Sequence changes in an antibody Fv directed at zebrafish Ly6/PLAUR domain-containing protein 6

The target sequence came from Ly6/PLAUR domain-containing protein 6 of Danio rerio: VQSRDFTEKDIIFLHPSTTPYPGGFKCFTCEDAPDNYECNRWAPDLYCPRESRYCYTHHKMSWDGNTVSVTKRCVPLEDCLQTGCSDIDHEGNRVCTACCEGNICNLPLPRNETDAIFSTTSPINRS

The starting antibody Fv had these heavy-chain and light-chain sequences: VH: QVQLQESGPGLVKPSQTLSLTCSFSGFSLDDEDIGVGWIRQPSGKGLEWLAYIKYDDYKVYNPSLKSRLTISKDTSKNQVSLKITSVTAADTAVYFCARAYQNNADYWGQGTLVTVSS VL: DIQMTQSTSSLSASVGDRVTITCRASQRIYAYLAWYQQKPGKAVKLLIYYADILQSGVPSRFSGSGSGTDYTLTISSLQQEDFATYFCQQVLSKHITFGQGTKLEIK

The two are predicted to dock like this:
């Protein structure tokens, strides 16, 4: 079984970096993907609507830290006000959420409180 | 000059397989922002999405119909095909193919009527 | 899956009227909404995508707005050629769904 995570090089190669309008950008998008590789292989599929200025990641993990599901989308500020990790049931499963600002910035998964944050820095937009 | 055109049998008997072909021009299905999908519309009713295929052979099917649907592409011929097995009168509709750019159906074919009748 | 509801199935109006057509999603769709125009004998035409962005070649009398679950298509001064059926569509989910349609008829 061949398994690898997508990188910024894969995204640039697969999705040339042009925007259809000034200030437009893309986020990785997926709903309930089984892992980060499956999520990222379909992204960037969509430019974000005008009012959705951040890239969002919702990472559900089992008690042993294995990825159960990944959801990514473009969101407005209000969806980024409560990033962090939380337990979702009595079985020890948990969710970490993160937001970032910038084109395709939501490639990695948040796994703990250190990386489940609201980052306003974009590697692509800041270079 | 993006154009899509549906072709199909016109009339199909119940229990048979309905086969549809979308022939398109003005783009190719090797661009990662582009997909081709099928939508149908029974007479006097709304639109129902059926299936969608992308450049890398990623396929999405309407979950209520998934067991009966098969979508495929022939990139060298600029064609996308849909098969619907075990048809009934409920499958009588106008069938459209459409290009999806960034998941928005920005160009549609004229549609082809398929009637399921004994 | 996400249900799209257009509560008005038919609407009568006169040339020159301002017309508003509504669409409601069963859950938040983050402005991933498109509007389409359908006329008999013609290919379906995309009018608006991402809730408020006008497709190239569409007259500026068409506009879209909305957020959350509630979205609208507005025609500011209805023309003869605008009598048609209008559908909304959500594209947030991979399982794409359409509204039932609103037929705009001559009064």
């Amino acid at each position: 079984v061949q398994s690898r995570d997508f990188t910024e090089k894969d995204i640039i190669f697969l999705h040339p970096s042009t925007t259809p309008y000034p200030g437009g950008f893309k986020c990785f998008t997926c709903e309930d993907a089984p892992d980060n590789y499956e999520c990222n292989r379909w992204a960037p599929d969509l430019y974000c609507p005008r009012e959705s200025r951040y890239c969002y990641t919702h990472h559900k993990m089992s008690w042993d830290g294995n990825t159960v599901s990944v959801t990514k989308r473009c969101v407005p500020l209000e969806d980024c006000l409560q990033t962090g990790c939380s337990d979702i049931d009595h079985e020890g499963n948990r969710v970490c959420t993160a937001c970032c600002e910038g084109n395709i910035c939501n490639l990695p998964l948040p796994r703990n409180e250190t990386d489940a944050i609201f980052s306003t820095t974009s590697p692509i937009n800041r270079s | 000059q993006v154009q899509l055109q549906e072709s199909g049998p016109g009339l199909v008997k119940p229990s048979q397989t309905l086969s549809l072909t979308c022939s398109f021009s003005g783009f190719s299905l090797d661009d990662e922002d582009i997909g081709v999908g099928w939508i149908r519309q029974p007479s006097g009713k709304g639109l129902e999405w059926l299936a969608y295929i992308k450049y890398d052979d990623y396929k999405v099917y309407n979950p209520s119909l998934k067991s009966r649907l098969t979508i495929s592409k022939d990139t060298s011929k600029n064609q996308v095909s849909l098969k619907i097995t075990s048809v009934t009168a409920a499958d009588t509709a106008v069938y459209f193919c459409a290009r999806a750019y960034q998941n928005n159906a920005d160009y549609w074919g004229q549609g082809t009527l398929v009637t399921v009748s004994s | 899956d996400i249900q799209m509801t257009q509560s008005t199935s038919s609407l009568s109006a006169s040339v020159g009227d301002r017309v508003t057509i509504t669409c409601r999603a069963s859950q938040r769709i983050y402005a991933y909404l498109a509007w389409y125009q359908q006329k008999p004998g013609k290919a379906v035409k995309l009018l608006i995508y991402y809730a408020d962005i006008l497709q190239s070649g569409v007259p500026s009398r068409f506009s879209g707005s909305g957020s959350g679950t509630d979205y609208t298509l507005t025609i500011s001064s209805l023309q003869q050629e605008d009598f048609a059926t209008y559908f909304c569509q959500q594209v947030l989910s991979k399982h794409i769904t359409f509204g039932q349609g609103t037929k705009l008829e001559i009064k």

The site centered on a target loop running from Trp42 to Ser52, together with an earlier loop region and the stretch from Arg73 to Asp79. The heavy chain faced Lys26, Trp42 and Asp45 of the target, while the light chain covered Pro49, Arg50 and the later stretch. Residues are numbered sequentially along each chain. All structures and binding effects were computed, and none was tested by experiment.

The first step, heavy-chain Lys54Asn, ranked about level with the starting design and was not kept. The lysine in CDR-H2 had formed a salt bridge with target Asp45, whereas asparagine hydrogen-bonded to the backbone of target Arg41. One polar interaction may have compensated for the other.

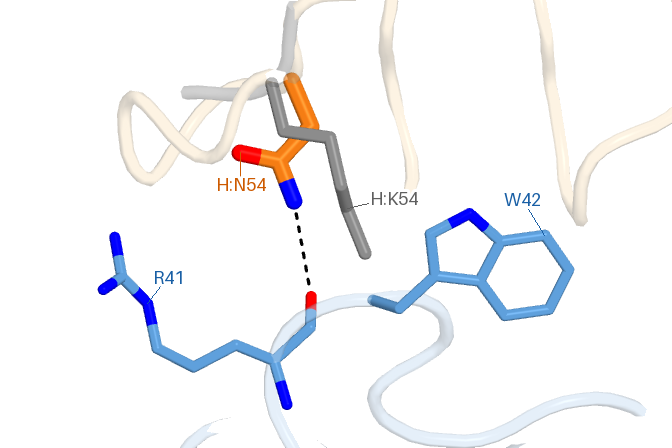
Heavy-chain Lys54Asn near target Arg41 and Trp42 (blue), with the old side chain (gray) overlaid on the pose of the new one (orange). The close-ups each come from a single predicted structure, whose polar contacts are dashed; the text follows the consensus of the predictions, so the two can differ.

Heavy-chain Tyr58Arg ranked better and gave the best design so far. Like the tyrosine, arginine lay against target Trp42, but it added a salt bridge to Asp45 and a hydrogen bond to the Ala43 backbone. Its long, positively charged side chain probably suited a patch where an aromatic ring and an acid sat together.

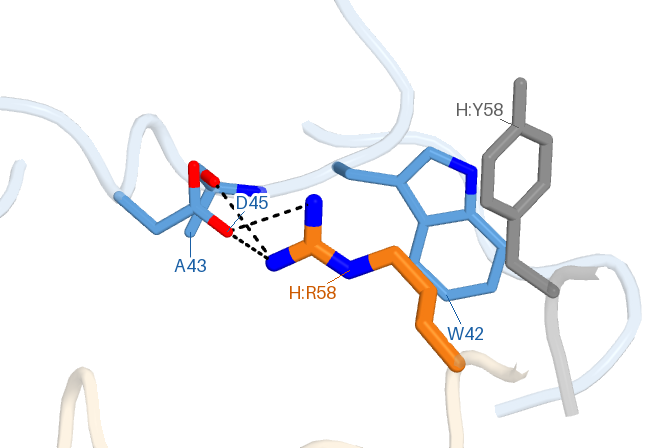
Heavy-chain Tyr58Arg with target Trp42, Ala43 and Asp45.

Light-chain Arg28Asn was predicted to impair binding and was discarded. This CDR-L1 arginine had paired with Glu78 and Asp79 in a target helix. The shorter, neutral asparagine made no lasting contact, so the loss of charge pairing was the likely cause.

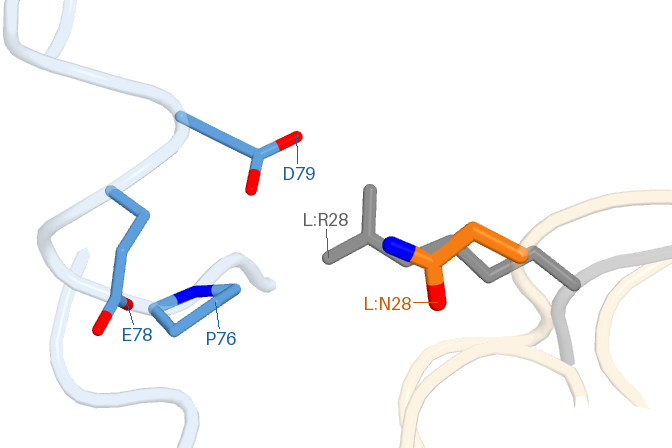
Light-chain Arg28Asn with target Pro76, Glu78 and Asp79.

Heavy-chain Asn103Gly + light-chain Ala31Gly ranked better, and both changes were carried forward. The asparagine in CDR-H3 had rested on target Leu46, and the alanine in CDR-L1 on target Pro49 and Glu51; the glycines only grazed these surfaces. Nearby, heavy-chain Gln102 replaced heavy-chain Tyr101 in bonding to the target Thr18 backbone. Removing side chains may have let the loops settle more comfortably, but neither change was tested alone.

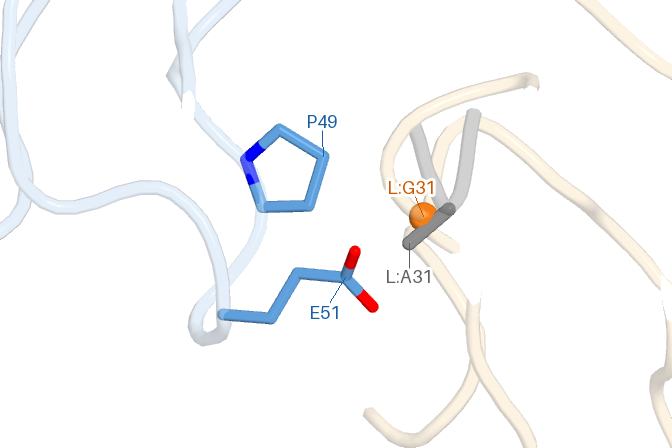
Light-chain Ala31Gly with target Pro49 and Glu51.

With light-chain Tyr30Asp, the design ranked far worse, so tyrosine stayed. Its ring in CDR-L1 had covered target Arg73, Val75 and Pro76. Aspartate still touched Pro76 and gained a salt bridge to Arg73 and a backbone hydrogen bond with Ser52, but it sat close to the target's acidic Glu51 and Asp79. Repulsion and lost aromatic packing probably outweighed the new bonds.

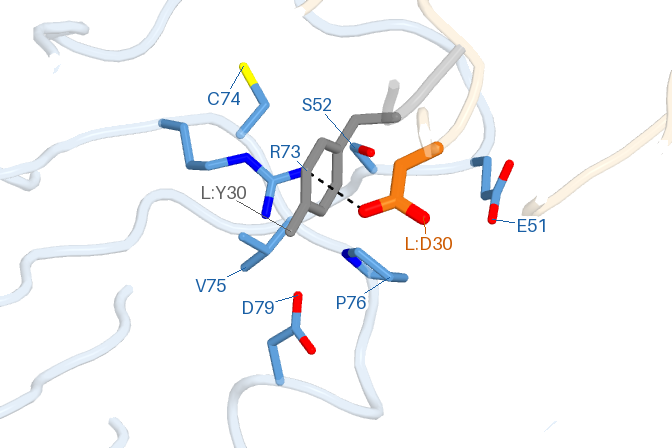
Light-chain Tyr30Asp among target Glu51, Ser52, Arg73, Val75, Pro76 and Asp79.

Heavy-chain Asp33Tyr + Lys54Ser was predicted to impair binding severely and was dropped. The original residues had formed salt bridges with target Lys26 and Asp45, respectively. Tyrosine instead leaned on target Ile12 and Asp45, and serine found no stable partner. Since replacing heavy-chain Lys54 with asparagine had been tolerated earlier, the cost may have come from the tyrosine, from serine in particular, or from losing both charge pairs together.

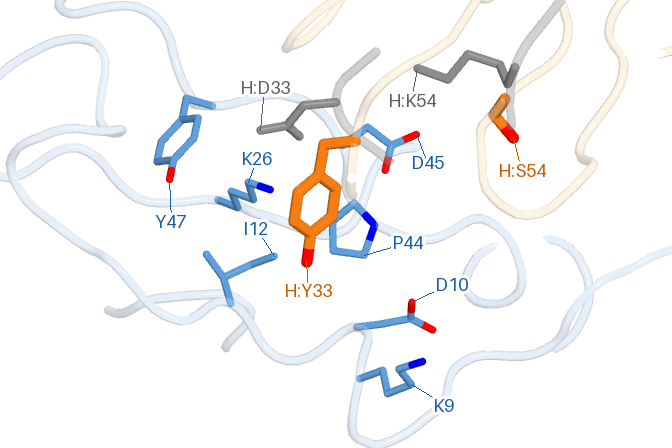
Heavy-chain Asp33Tyr + Lys54Ser with target residues including Ile12, Lys26 and Asp45.

Light-chain Ile96Tyr left the ranking essentially unchanged and was not adopted. Neither side chain at this CDR-L3 position engaged the target consistently, which probably explained why the larger ring mattered so little.

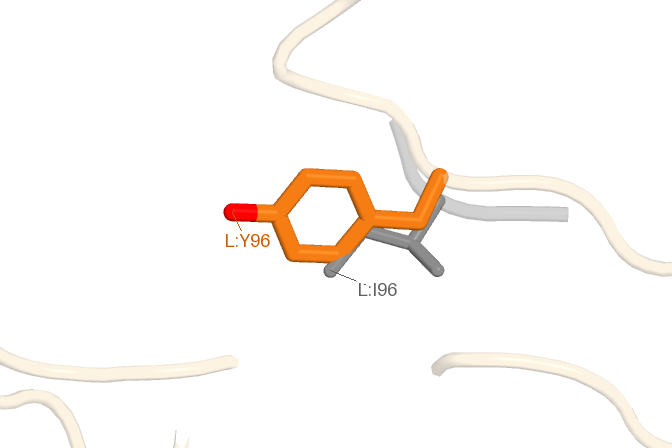
Light-chain Ile96Tyr, with no target residue near enough to be drawn.

Heavy-chain Gln102Tyr ranked worse than the best design so far and was set aside. The tyrosine in CDR-H3 preserved glutamine's hydrogen bond to the target Thr18 backbone and its packing against Tyr47, and also reached Pro20. However, light-chain Tyr50 and Ile53 both lost contact with that proline. The ring may therefore have gained its contact at its neighbors' expense.

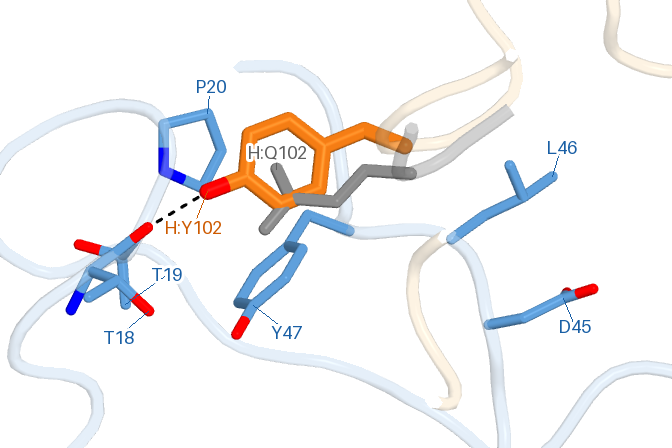
Heavy-chain Gln102Tyr beside target Thr18, Pro20 and Tyr47.

The next step, heavy-chain Glu32Asn + Asp56Tyr, had no clear effect on predicted binding, and neither change was retained. Glutamate had touched target Ala43, whereas asparagine hydrogen-bonded to the backbone of Ala43 and Pro44. Aspartate had lain against target Trp42, whereas tyrosine packed and hydrogen-bonded with Arg4 and Asp10. The contacts alone did not explain why these extra bonds brought no advantage.

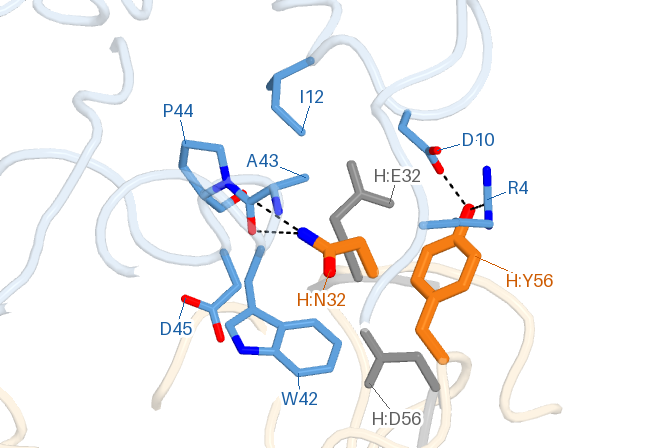
Heavy-chain Glu32Asn + Asp56Tyr with target Arg4, Asp10, Trp42, Ala43 and Pro44.

Heavy-chain Gln102Arg ranked about the same, leaving glutamine in place. Arginine reproduced both the bond to the target Thr18 backbone and the contact with Tyr47. Taken with the tyrosine variant, this suggested that the position accommodated a flexible polar side chain more readily than a rigid ring, with no evident benefit from positive charge.

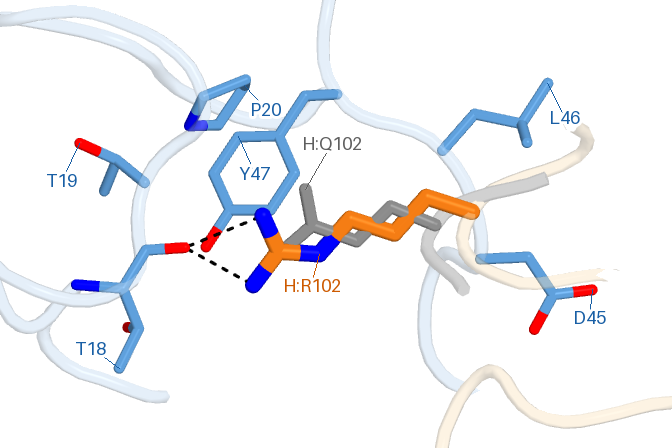
Heavy-chain Gln102Arg beside target Thr18, Asp45 and Tyr47.

Light-chain Tyr50Ile + Asp52Trp ranked far worse and was rejected. In CDR-L2, the tyrosine had nestled against target Pro20, Tyr47 and Pro49 and hydrogen-bonded to the Tyr47 backbone, while the aspartate paired with target Arg50. The variant could not be placed reliably on the target, so its contacts were uncertain. Losing the tyrosine's ring and hydroxyl along with the acid was a plausible cause, but the two changes could not be separated.

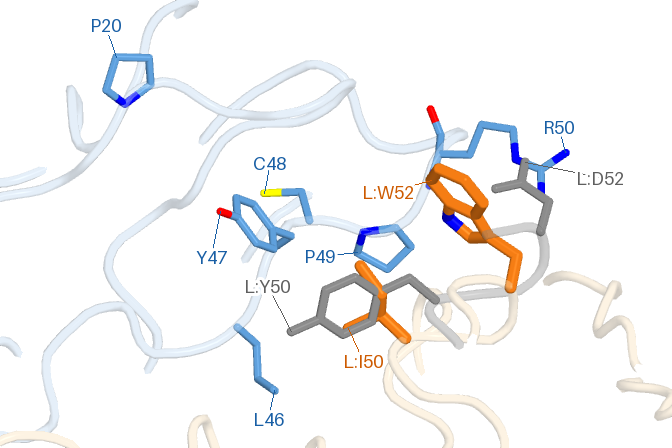
Light-chain Tyr50Ile + Asp52Trp with target Pro20, Tyr47, Pro49 and Arg50.

A large impairment of binding was predicted for light-chain Arg28Met, and arginine was again retained. Methionine gave up the salt bridges to target Glu78 and Asp79 without settling against anything else. Because a long neutral side chain had now ranked worse, as had a short one, the position appeared to need positive charge more than length alone.

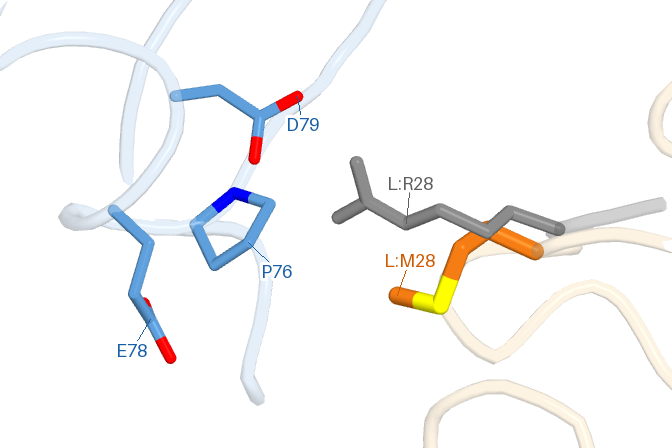
Light-chain Arg28Met with target Pro76, Glu78 and Asp79.

Light-chain Leu92His was predicted to improve binding and joined the best design so far. The leucine in CDR-L3 had made no persistent contact, and histidine only brushed target Glu31 and Arg73. A polar ring may have suited these charged surroundings better, although such faint contacts did not fully account for the gain.

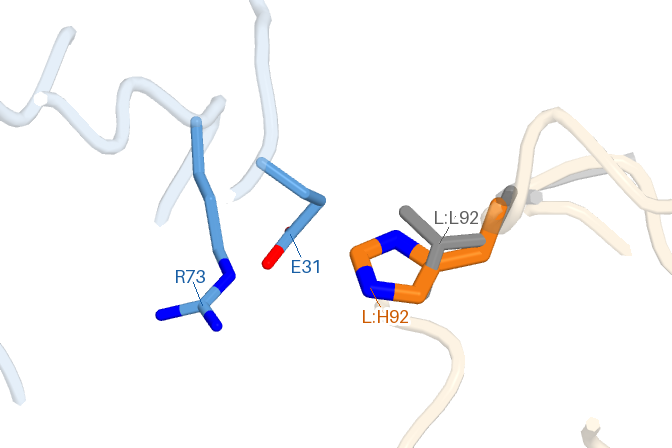
Light-chain Leu92His with target Glu31 and Arg73.

Heavy-chain Glu32Asp made little difference to the ranking and was not taken forward. The shorter acid in CDR-H1 stayed against target Ala43 but lost its salt bridge to Lys26, while heavy-chain Arg58 regained a bond to the target Ala43 backbone. Heavy-chain Asp33 still paired with that lysine, which may have made the lost bridge dispensable.

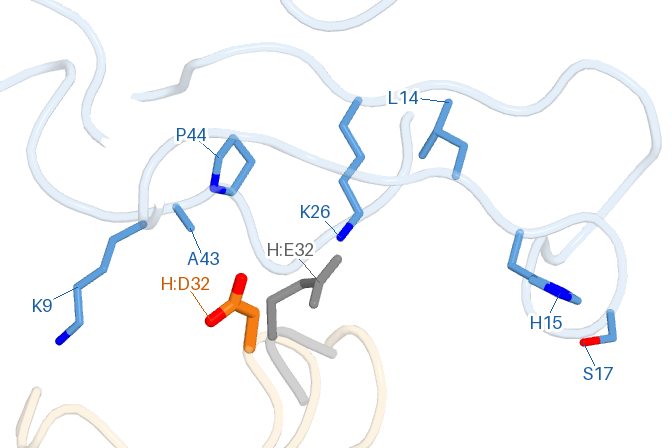
Heavy-chain Glu32Asp with target residues including Lys26 and Ala43.

The best design overall ranked far better than the start and had a confidently predicted interface. It combined heavy-chain Tyr58Arg + Asn103Gly with light-chain Ala31Gly + Leu92His: VH: QVQLQESGPGLVKPSQTLSLTCSFSGFSLDDEDIGVGWIRQPSGKGLEWLAYIKYDDRKVYNPSLKSRLTISKDTSKNQVSLKITSVTAADTAVYFCARAYQGNADYWGQGTLVTVSS VL: DIQMTQSTSSLSASVGDRVTITCRASQRIYGYLAWYQQKPGKAVKLLIYYADILQSGVPSRFSGSGSGTDYTLTISSLQQEDFATYFCQQVHSKHITFGQGTKLEIK

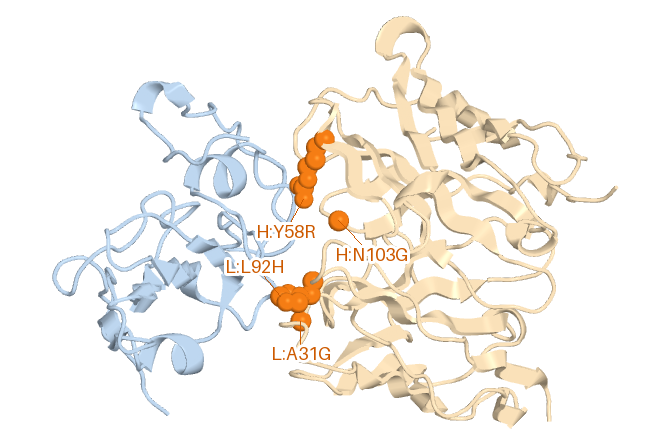
The final complex, with the target in pale blue, the antibody in pale orange and the changed side chains as orange spheres.

The predictions favored a binder that matched the target's charges and laid aromatic rings over its prolines. On the light chain, this meant arginine at position 28 facing target Glu78 and Asp79, and tyrosine at position 30 over target Arg73, Val75 and Pro76. Light-chain Tyr50 and Asp52, tested only together, served the surface around target Pro49 and Arg50. On the heavy chain, arginine was favored at position 58 beside target Trp42 and Asp45, as was a flexible polar residue at position 102 against target Thr18 and Tyr47. The paired glycines at heavy-chain 103 and light-chain 31, and histidine at light-chain 92, were preferred despite making little direct contact.

The predictions disfavored a neutral residue at light-chain 28, an acid at light-chain 30 and a bulky ring at heavy-chain 102. They also argued against replacing light-chain Tyr50 and Asp52 with hydrophobic residues, or giving up the charges of heavy-chain Asp33 and Lys54 together. An added contact was of little value when it brought like charges together or displaced existing packing.